Editing a nanobody against a gamma-glutamylcyclotransferase AIG2-like domain-containing protein

This site asks a binder to handle two kinds of chemistry at once. The target, a gamma-glutamylcyclotransferase AIG2-like domain-containing protein, presents a loop of phenylalanine, proline and threonine, with arginines and small polar residues nearby. A binder must cover the nonpolar rings while leaving the polar groups with partners or access to water.

Target sequence: MKKRYYIAYGSNLNIRQMRMRCPSARIIGTSEIPDYELLFKGSRTGSYLTIEPKKGSRVPVAAWEVTVEDEQALDRYEGFPTFYYKTEMKLPIKGIRSGRIRMRNTFVYIMHENRPFGVPSRFYMATCLEGYRSFGFDETYLLDAIKTSRRMSHERK

Starting nanobody (VHH) sequence: QVQLQESGGGLVQPGGSLRLSCAASGFTISDYNMYWVRQAPEKGLEWVSTIDSDEDKTYYKDSVKGRFTVSRDNAKNTLYLQMNSLKPEDAAQYYCAAVDDDIPGGTMYRGQGTQVTVSS

Here is the predicted structure of the unmutated complex.
Amino acid sequence: MKKRYYIAYGSNLNIRQMRMRCPSARIIGTSEIPDYELLFKGSRTGSYLTIEPKKGSRVPVAAWEVTVEDEQALDRYEGFPTFYYKTEMKLPIKGIRSGRIRMRNTFVYIMHENRPFGVPSRFYMATCLEGYRSFGFDETYLLDAIKTSRRMSHERK
Amino acid sequence: QVQLQESGGGLVQPGGSLRLSCAASGFTISDYNMYWVRQAPEKGLEWVSTIDSDEDKTYYKDSVKGRFTVSRDNAKNTLYLQMNSLKPEDAAQYYCAAVDDDIPGGTMYRGQGTQVTVSS
């Protein structure tokens, strides 16, 4: 019954949503992914958050401790492996209550990079904003992601 | 009207082989990402393998990579899972599923499954 550390940077920052999706999951702390940028990409019918390498940028994240059953549920919600794939990262996690930093082996879902840029629904954006507010993250990361993704979707026409 | 019917399960000794089939009706399997998932008693659904709708790219859970091969025959509208070097931990009810590629975690059509038992 080995638990893992899951990194959320999108709608699973929304604590209510995460409790519904992964009832056994527990908030561990926060971190940042260095040299990645936040983007909206997806399909013809919707756009969702992802991250892609960009030197000098960073993405604020929360860490959840998840069970095997929670990870199986996340795989379903993320459309793994065809919509999002998984990768592992070693990140310094700052504990919520203690403030202490511990290096943890984590995993994160990343959307396949060939998917098109787009603009999220108002509902998806509201879900992500609520998550940002819960963790005290700078909401300009989300605004910048929208600006970049909107610009990139027009340039690729 | 949409149906998936799995077959080919059975009892096998460790190290043995089985070939699972999943016959689809009411839709064209080449238009969907096709999944094999499995469930052991009192466990959740575990992803095993996928063949996507784009370029028939295949994906495998690490514990089955090199032992299992997913494929499909579009003319027969049938998905296959060749399982070699079977282990006791592979014993489960195996399901095929069709998943739309438009939404992460989109609609899943799943069959009734076929039982794989591995006994020493």

All structures and outcomes here are computed predictions, and none has been tested by experiment. Numbering is sequential along each chain and follows no antibody scheme. Target residues are labelled as such, and all others belong to the binder. Each mutant is built on and compared with the parent, the best design so far.

At the start, Asn33, Tyr35, Trp47, Thr50 and Tyr59 gather around target Phe80, Pro81 and Thr82. In CDR3, Asp101 pairs with target Arg115, the Asp102 backbone meets target Ser43 and Thr45, and Pro104 sits among the target's aromatic rings. Gly105, Gly106 and Met108 contact target Arg76 on a helix.

1. Tyr35Trp sharply lowers predicted affinity. The parent's CDR1 tyrosine lies against target Phe80 and Pro81 and hydrogen-bonds to target Thr82 and the backbone of target Phe80. Tryptophan still covers the loop but makes neither bond, which suggests that a larger ring cannot replace a well-placed hydroxyl.

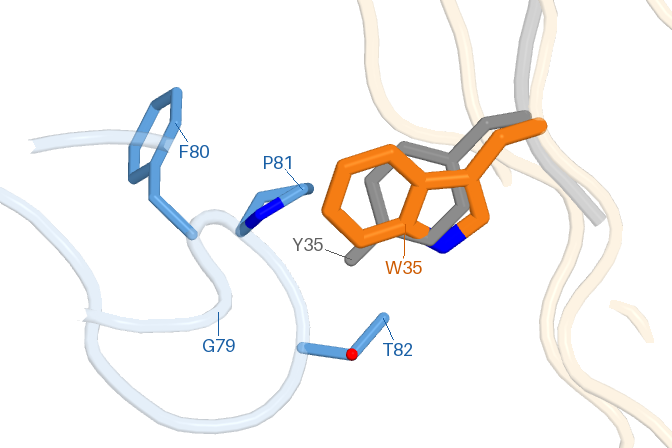
Tyr35Trp beside target Gly79, Phe80, Pro81 and Thr82, with the old side chain gray, the new one orange and target residues blue. In every panel, a dashed line is a polar contact in that particular model; the description keeps to bonds found in a majority of the models.

2. With Asp52Leu, modelled association with the target deteriorates badly. Asp52 in CDR2 only grazes target Thr82, yet the mutant cannot be placed reliably on the target. So slight a contact does not explain so large a loss.

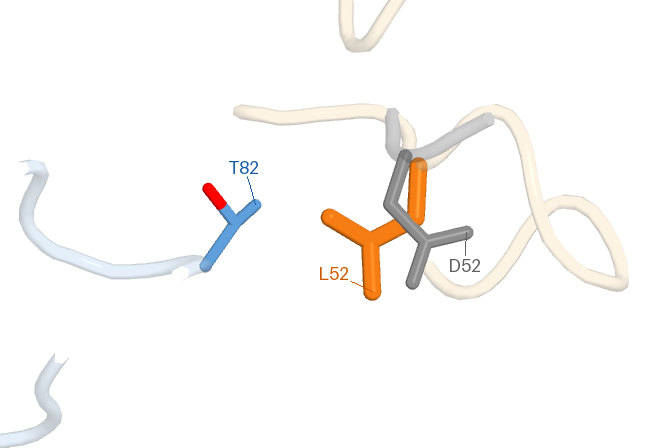
Asp52Leu near target Thr82, with the mutant laid onto the parent's pose.

3. For Tyr35Thr + Asp101Gln, the computed consequence is a large loss in binding, and the pose becomes uncertain. Threonine is probably too short to reach the tyrosine's partners, and neutral glutamine cannot reproduce the salt bridge to target Arg115. Either edit or both could be responsible.

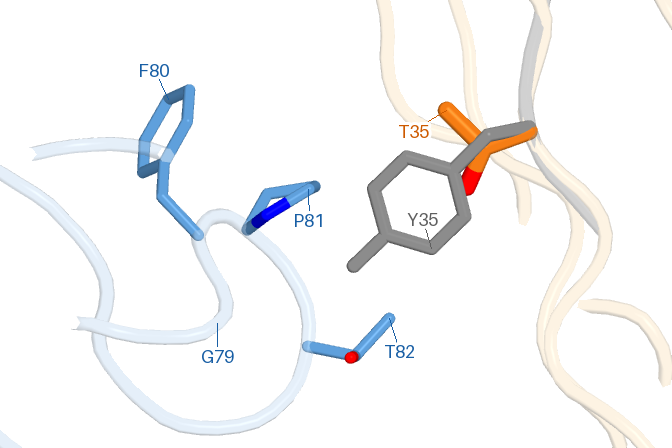
Tyr35Thr overlaid on the parent's pose, beside target Gly79, Phe80, Pro81 and Thr82.

4. One would expect the Asn33Arg mutant to bind far more weakly than the parent. Asn33 in CDR1 touches and hydrogen-bonds to target Thr82, whereas arginine brings a positive charge close to target Arg115. The binder shifts, and Tyr35 loses its hold on target Phe80 and Pro81. Repulsion and bulk are plausible causes, and new framework contacts from Leu45 and Trp47 do not compensate.

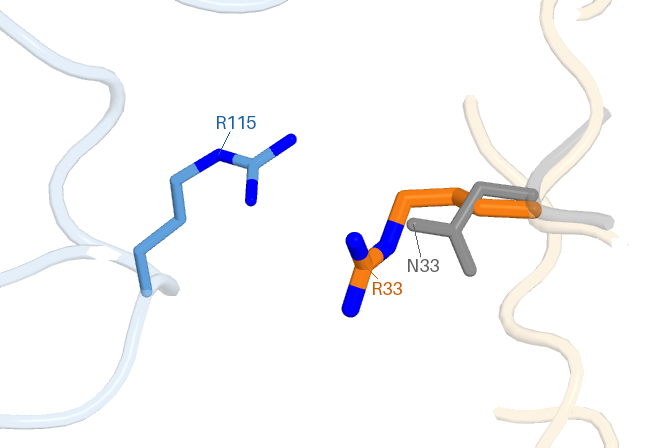
Asn33Arg near target Arg115, with the parent laid onto the mutant's pose.

5. Ile103Ser + Gly106Trp raises predicted affinity. Gly106 offers only a backbone hydrogen bond to target Arg76. Tryptophan retains such a bond, lies against target Asp75, Arg76 and Gly79, and adds a hydrogen bond to the backbone of target Phe80. Position 103 skims target Tyr48 and Phe83 both before and after. Elsewhere, Glu46 meets target Gln72 and Tyr59 leaves target Thr82. The added contacts may help, but the two CDR3 edits are not tested apart. This mutant becomes the parent.

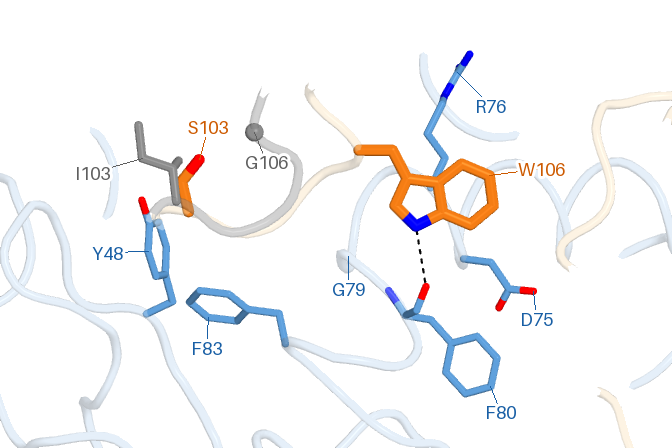
Ile103Ser + Gly106Trp with target Tyr48, Asp75, Arg76, Gly79, Phe80 and Phe83, the earlier binder laid onto the new pose.

6. With Asn33Thr + Asp101Glu, predicted association falls steeply, and no dependable pose emerges. Both edits look conservative, but they alter the partners of target Thr82 and Arg115. Glutamate keeps the charge while adding length, and threonine branches near the backbone, so a geometric mismatch at either position is possible.

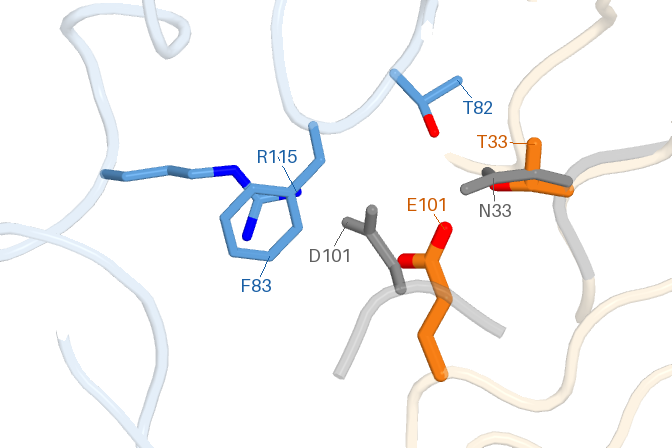
Asn33Thr + Asp101Glu overlaid on the parent's pose, with target Thr82, Phe83 and Arg115.

7. The computed effect of Trp106Arg on complex formation is a gain. Arginine gives up the tryptophan's contacts and finds no lasting partner on the target. The backbone of framework Leu45 now hydrogen-bonds to target Arg76 and Tyr59 returns to target Thr82, while Gly105 loses a backbone bond to target Tyr77. These exchanges do not clearly explain the gain, but they show that the tryptophan's contacts are dispensable in the model. The new parent carries Ser103 and Arg106.

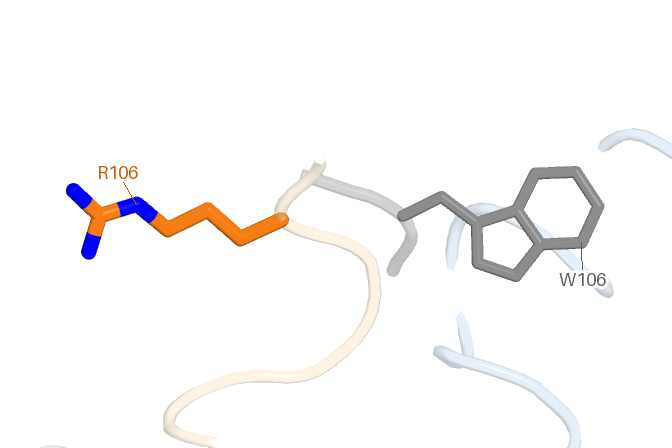
Trp106Arg, with the earlier binder laid onto the new pose and no target residue near enough to draw.

8. The Asp101Trp mutant is expected to bind much more weakly. In the parent, Asp101 holds target Arg115 through both a salt bridge and a backbone hydrogen bond. Tryptophan removes the charge and adds a bulky ring, either of which could explain why the model no longer settles on a pose.

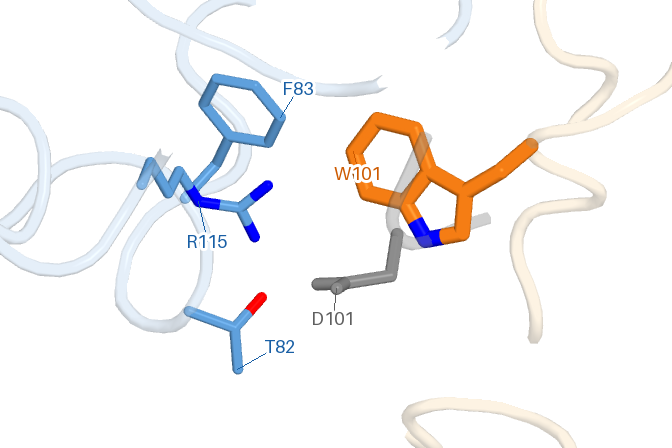
Asp101Trp overlaid on the parent's pose, with target Thr82, Phe83 and Arg115.

9. Asp101His + Asp102Tyr greatly lowers predicted affinity and leaves the binder's placement unresolved. Histidine, mostly neutral at physiological pH, is a poor substitute for a carboxylate facing target Arg115. Asp102 bonds to target Ser43 and Thr45 through its backbone, which tyrosine also has, so position 101 is the likelier cause, though this pair cannot prove it.

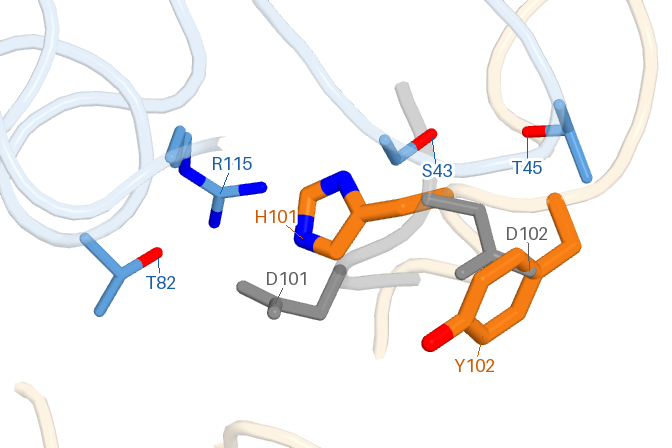
Asp101His + Asp102Tyr overlaid on the parent's pose, with target Ser43, Thr45, Thr82 and Arg115.

10. With Gly105Tyr, modelled association deteriorates severely. The CDR3 glycine brushes target Arg76 through Gly79, while the mutant has no trustworthy pose. There may be no room for a ring here, or the loop may need a backbone shape that glycine adopts most easily.

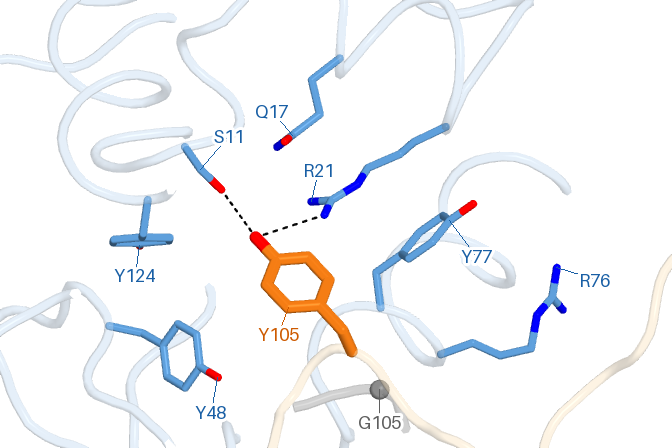
Gly105Tyr among target residues including Tyr48, Arg76, Tyr77 and Tyr124.

11. For Asn33Ser, the predicted result is little difference in binding. The shorter serine loses the hydrogen bond to target Thr82, but Asp101 gains one to that threonine and Tyr35 settles against it. Tyr59 loses its contact there, and the salt bridge from Asp101 to target Arg115 disappears. The gains and losses appear to balance, and the parent keeps Asn33.

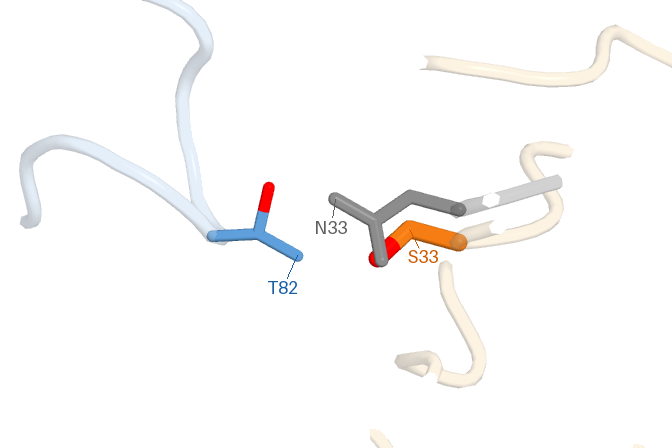
Asn33Ser beside target Thr82.

12. One would expect Asp101Ala + Asp102Tyr to bind far less tightly than the parent. Tyr102 preserves the backbone bonds to target Ser43 and Thr45 and spreads across target Ser43, Arg44 and Thr45. Ser103 also gains a hydrogen bond to target Thr45. However, Ala101 scarcely reaches target Arg115, and Pro104 loses target Tyr84. Removing Asp101 probably outweighs the additions, although neither edit is tested alone.

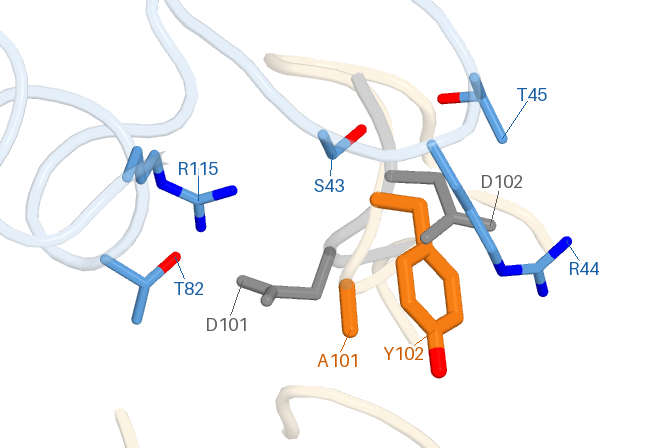
Asp101Ala + Asp102Tyr with target Ser43, Arg44, Thr45, Thr82 and Arg115.

13. Pro104Arg cuts predicted affinity sharply. Proline nestles among target Tyr48, Glu78, Phe83 and Tyr84, where its compact ring suits the largely aromatic surroundings. The arginine mutant cannot be positioned with confidence despite the nearby target glutamate, suggesting that fit and loop rigidity matter more here than a possible charge pair.

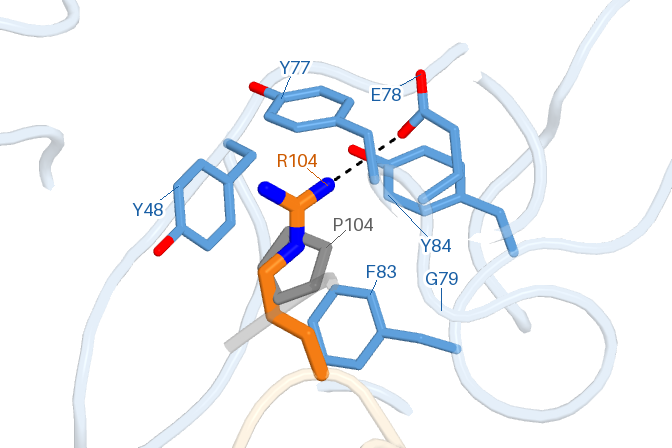
Pro104Arg with target Tyr48, Tyr77, Glu78, Gly79, Phe83 and Tyr84.

14. With Asn33Asp + Met108Leu, computed association worsens greatly, and the pose is uncertain. Met108 has no persistent target contact in this parent, so suspicion falls on position 33, where aspartate removes a hydrogen-bond donor and places a charge beside target Thr82. An indirect effect of Leu108 on CDR3 remains possible.

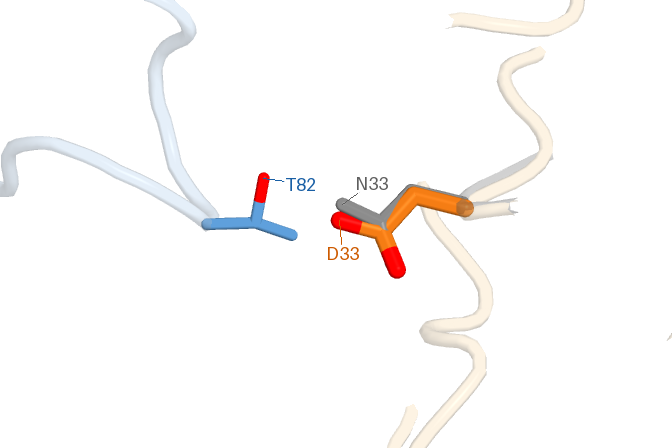
Asn33Asp overlaid on the parent's pose, beside target Thr82.

15. The predicted consequence of Asn33Asp + Ser103Gly is a large loss in binding, again without a reliable pose. Ser103 makes only glancing contact with target Tyr48 and Phe83. A second loss with Asp33 strengthens the case against an acid at that position, but glycine could also loosen CDR3.

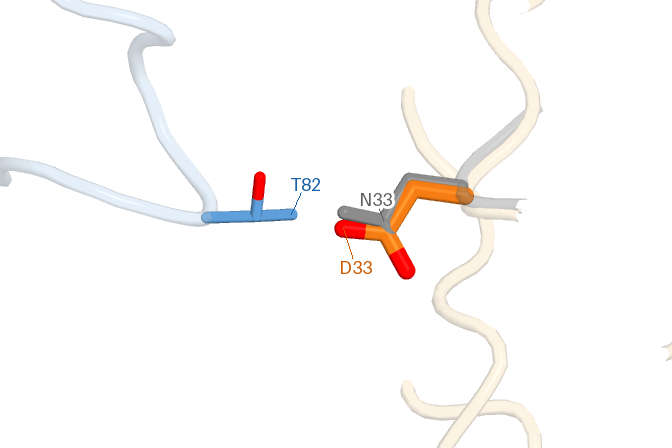
Asn33Asp and target Thr82, with the mutant laid onto the parent's pose.

16. The Tyr59Phe mutant is expected to bind about as tightly as the parent. Either ring at this CDR2 position rests against target Pro81 and Thr82, so the hydroxyl appears to add little. The parent keeps Tyr59.

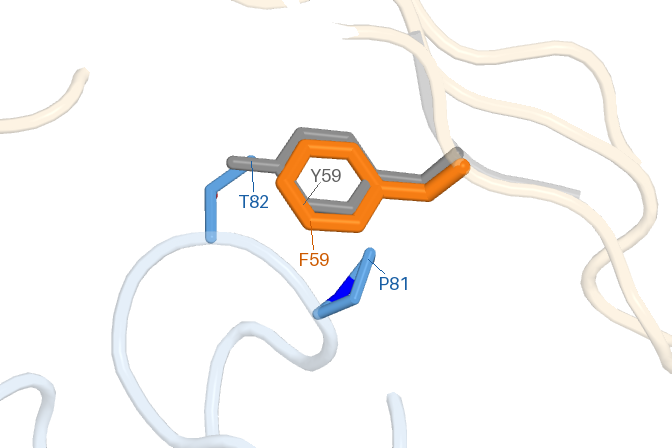
Tyr59Phe beside target Pro81 and Thr82.

17. Ser103Gly + Pro104Lys lowers predicted affinity by a wide margin and yields no well-defined complex. Lysine, like arginine, puts a long charged chain where proline meets the target's aromatic rings. The neighbouring glycine may add unhelpful flexibility, but its share is unknown.

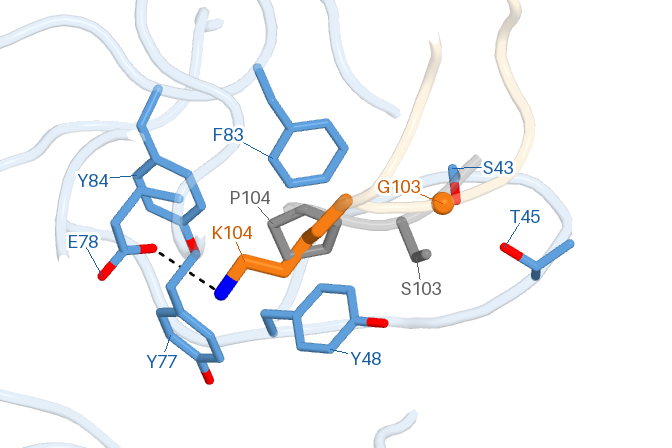
Ser103Gly + Pro104Lys with target residues including Tyr48, Glu78, Phe83 and Tyr84.

The best design overall is mutant 7, which differs from the start by Ile103Ser + Gly106Arg. It is predicted to bind better than the starting nanobody, and its interface is modelled with confidence.

Final sequence: QVQLQESGGGLVQPGGSLRLSCAASGFTISDYNMYWVRQAPEKGLEWVSTIDSDEDKTYYKDSVKGRFTVSRDNAKNTLYLQMNSLKPEDAAQYYCAAVDDDSPGRTMYRGQGTQVTVSS

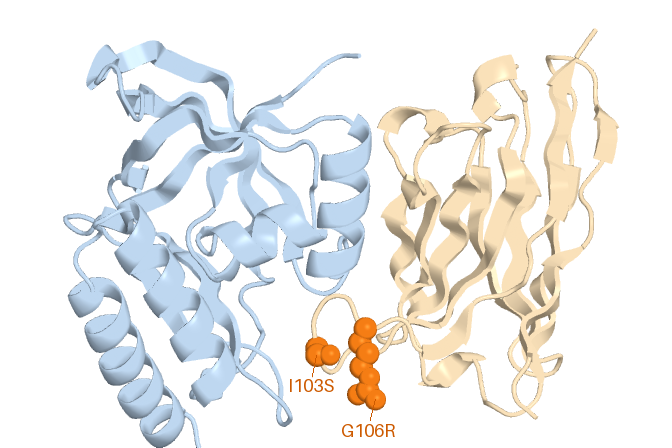
The whole final complex, with the target pale blue, the binder pale orange and the side chains that differ from the start as orange spheres.

The predictions favor a binder that covers target Phe80, Pro81 and Thr82 with aromatic rings and well-placed polar groups. Tyr35 supplies both, supported by Trp47 and Thr50, which are never varied. Position 59 accepts tyrosine or phenylalanine, and position 33 accepts small, neutral asparagine or serine.

In CDR3, they favor aspartate at 101 near target Arg115, backbone hydrogen bonds from 102 to target Ser43 and Thr45, proline at 104 among the target's aromatic rings, and glycine at 105. Every mutant replacing Asp101 fares far worse, although only tryptophan is tested alone, and Asn33Ser shows that the salt bridge itself can be traded for other contacts. Ser103 and Arg106 belong to the preferred design while making little direct contact.

The predictions argue against tryptophan at 35 or 101, arginine at 33, leucine at 52, long positive side chains at 104 and a large ring at 105. Aspartate at 33 also looks unfavorable, on the evidence of paired edits only.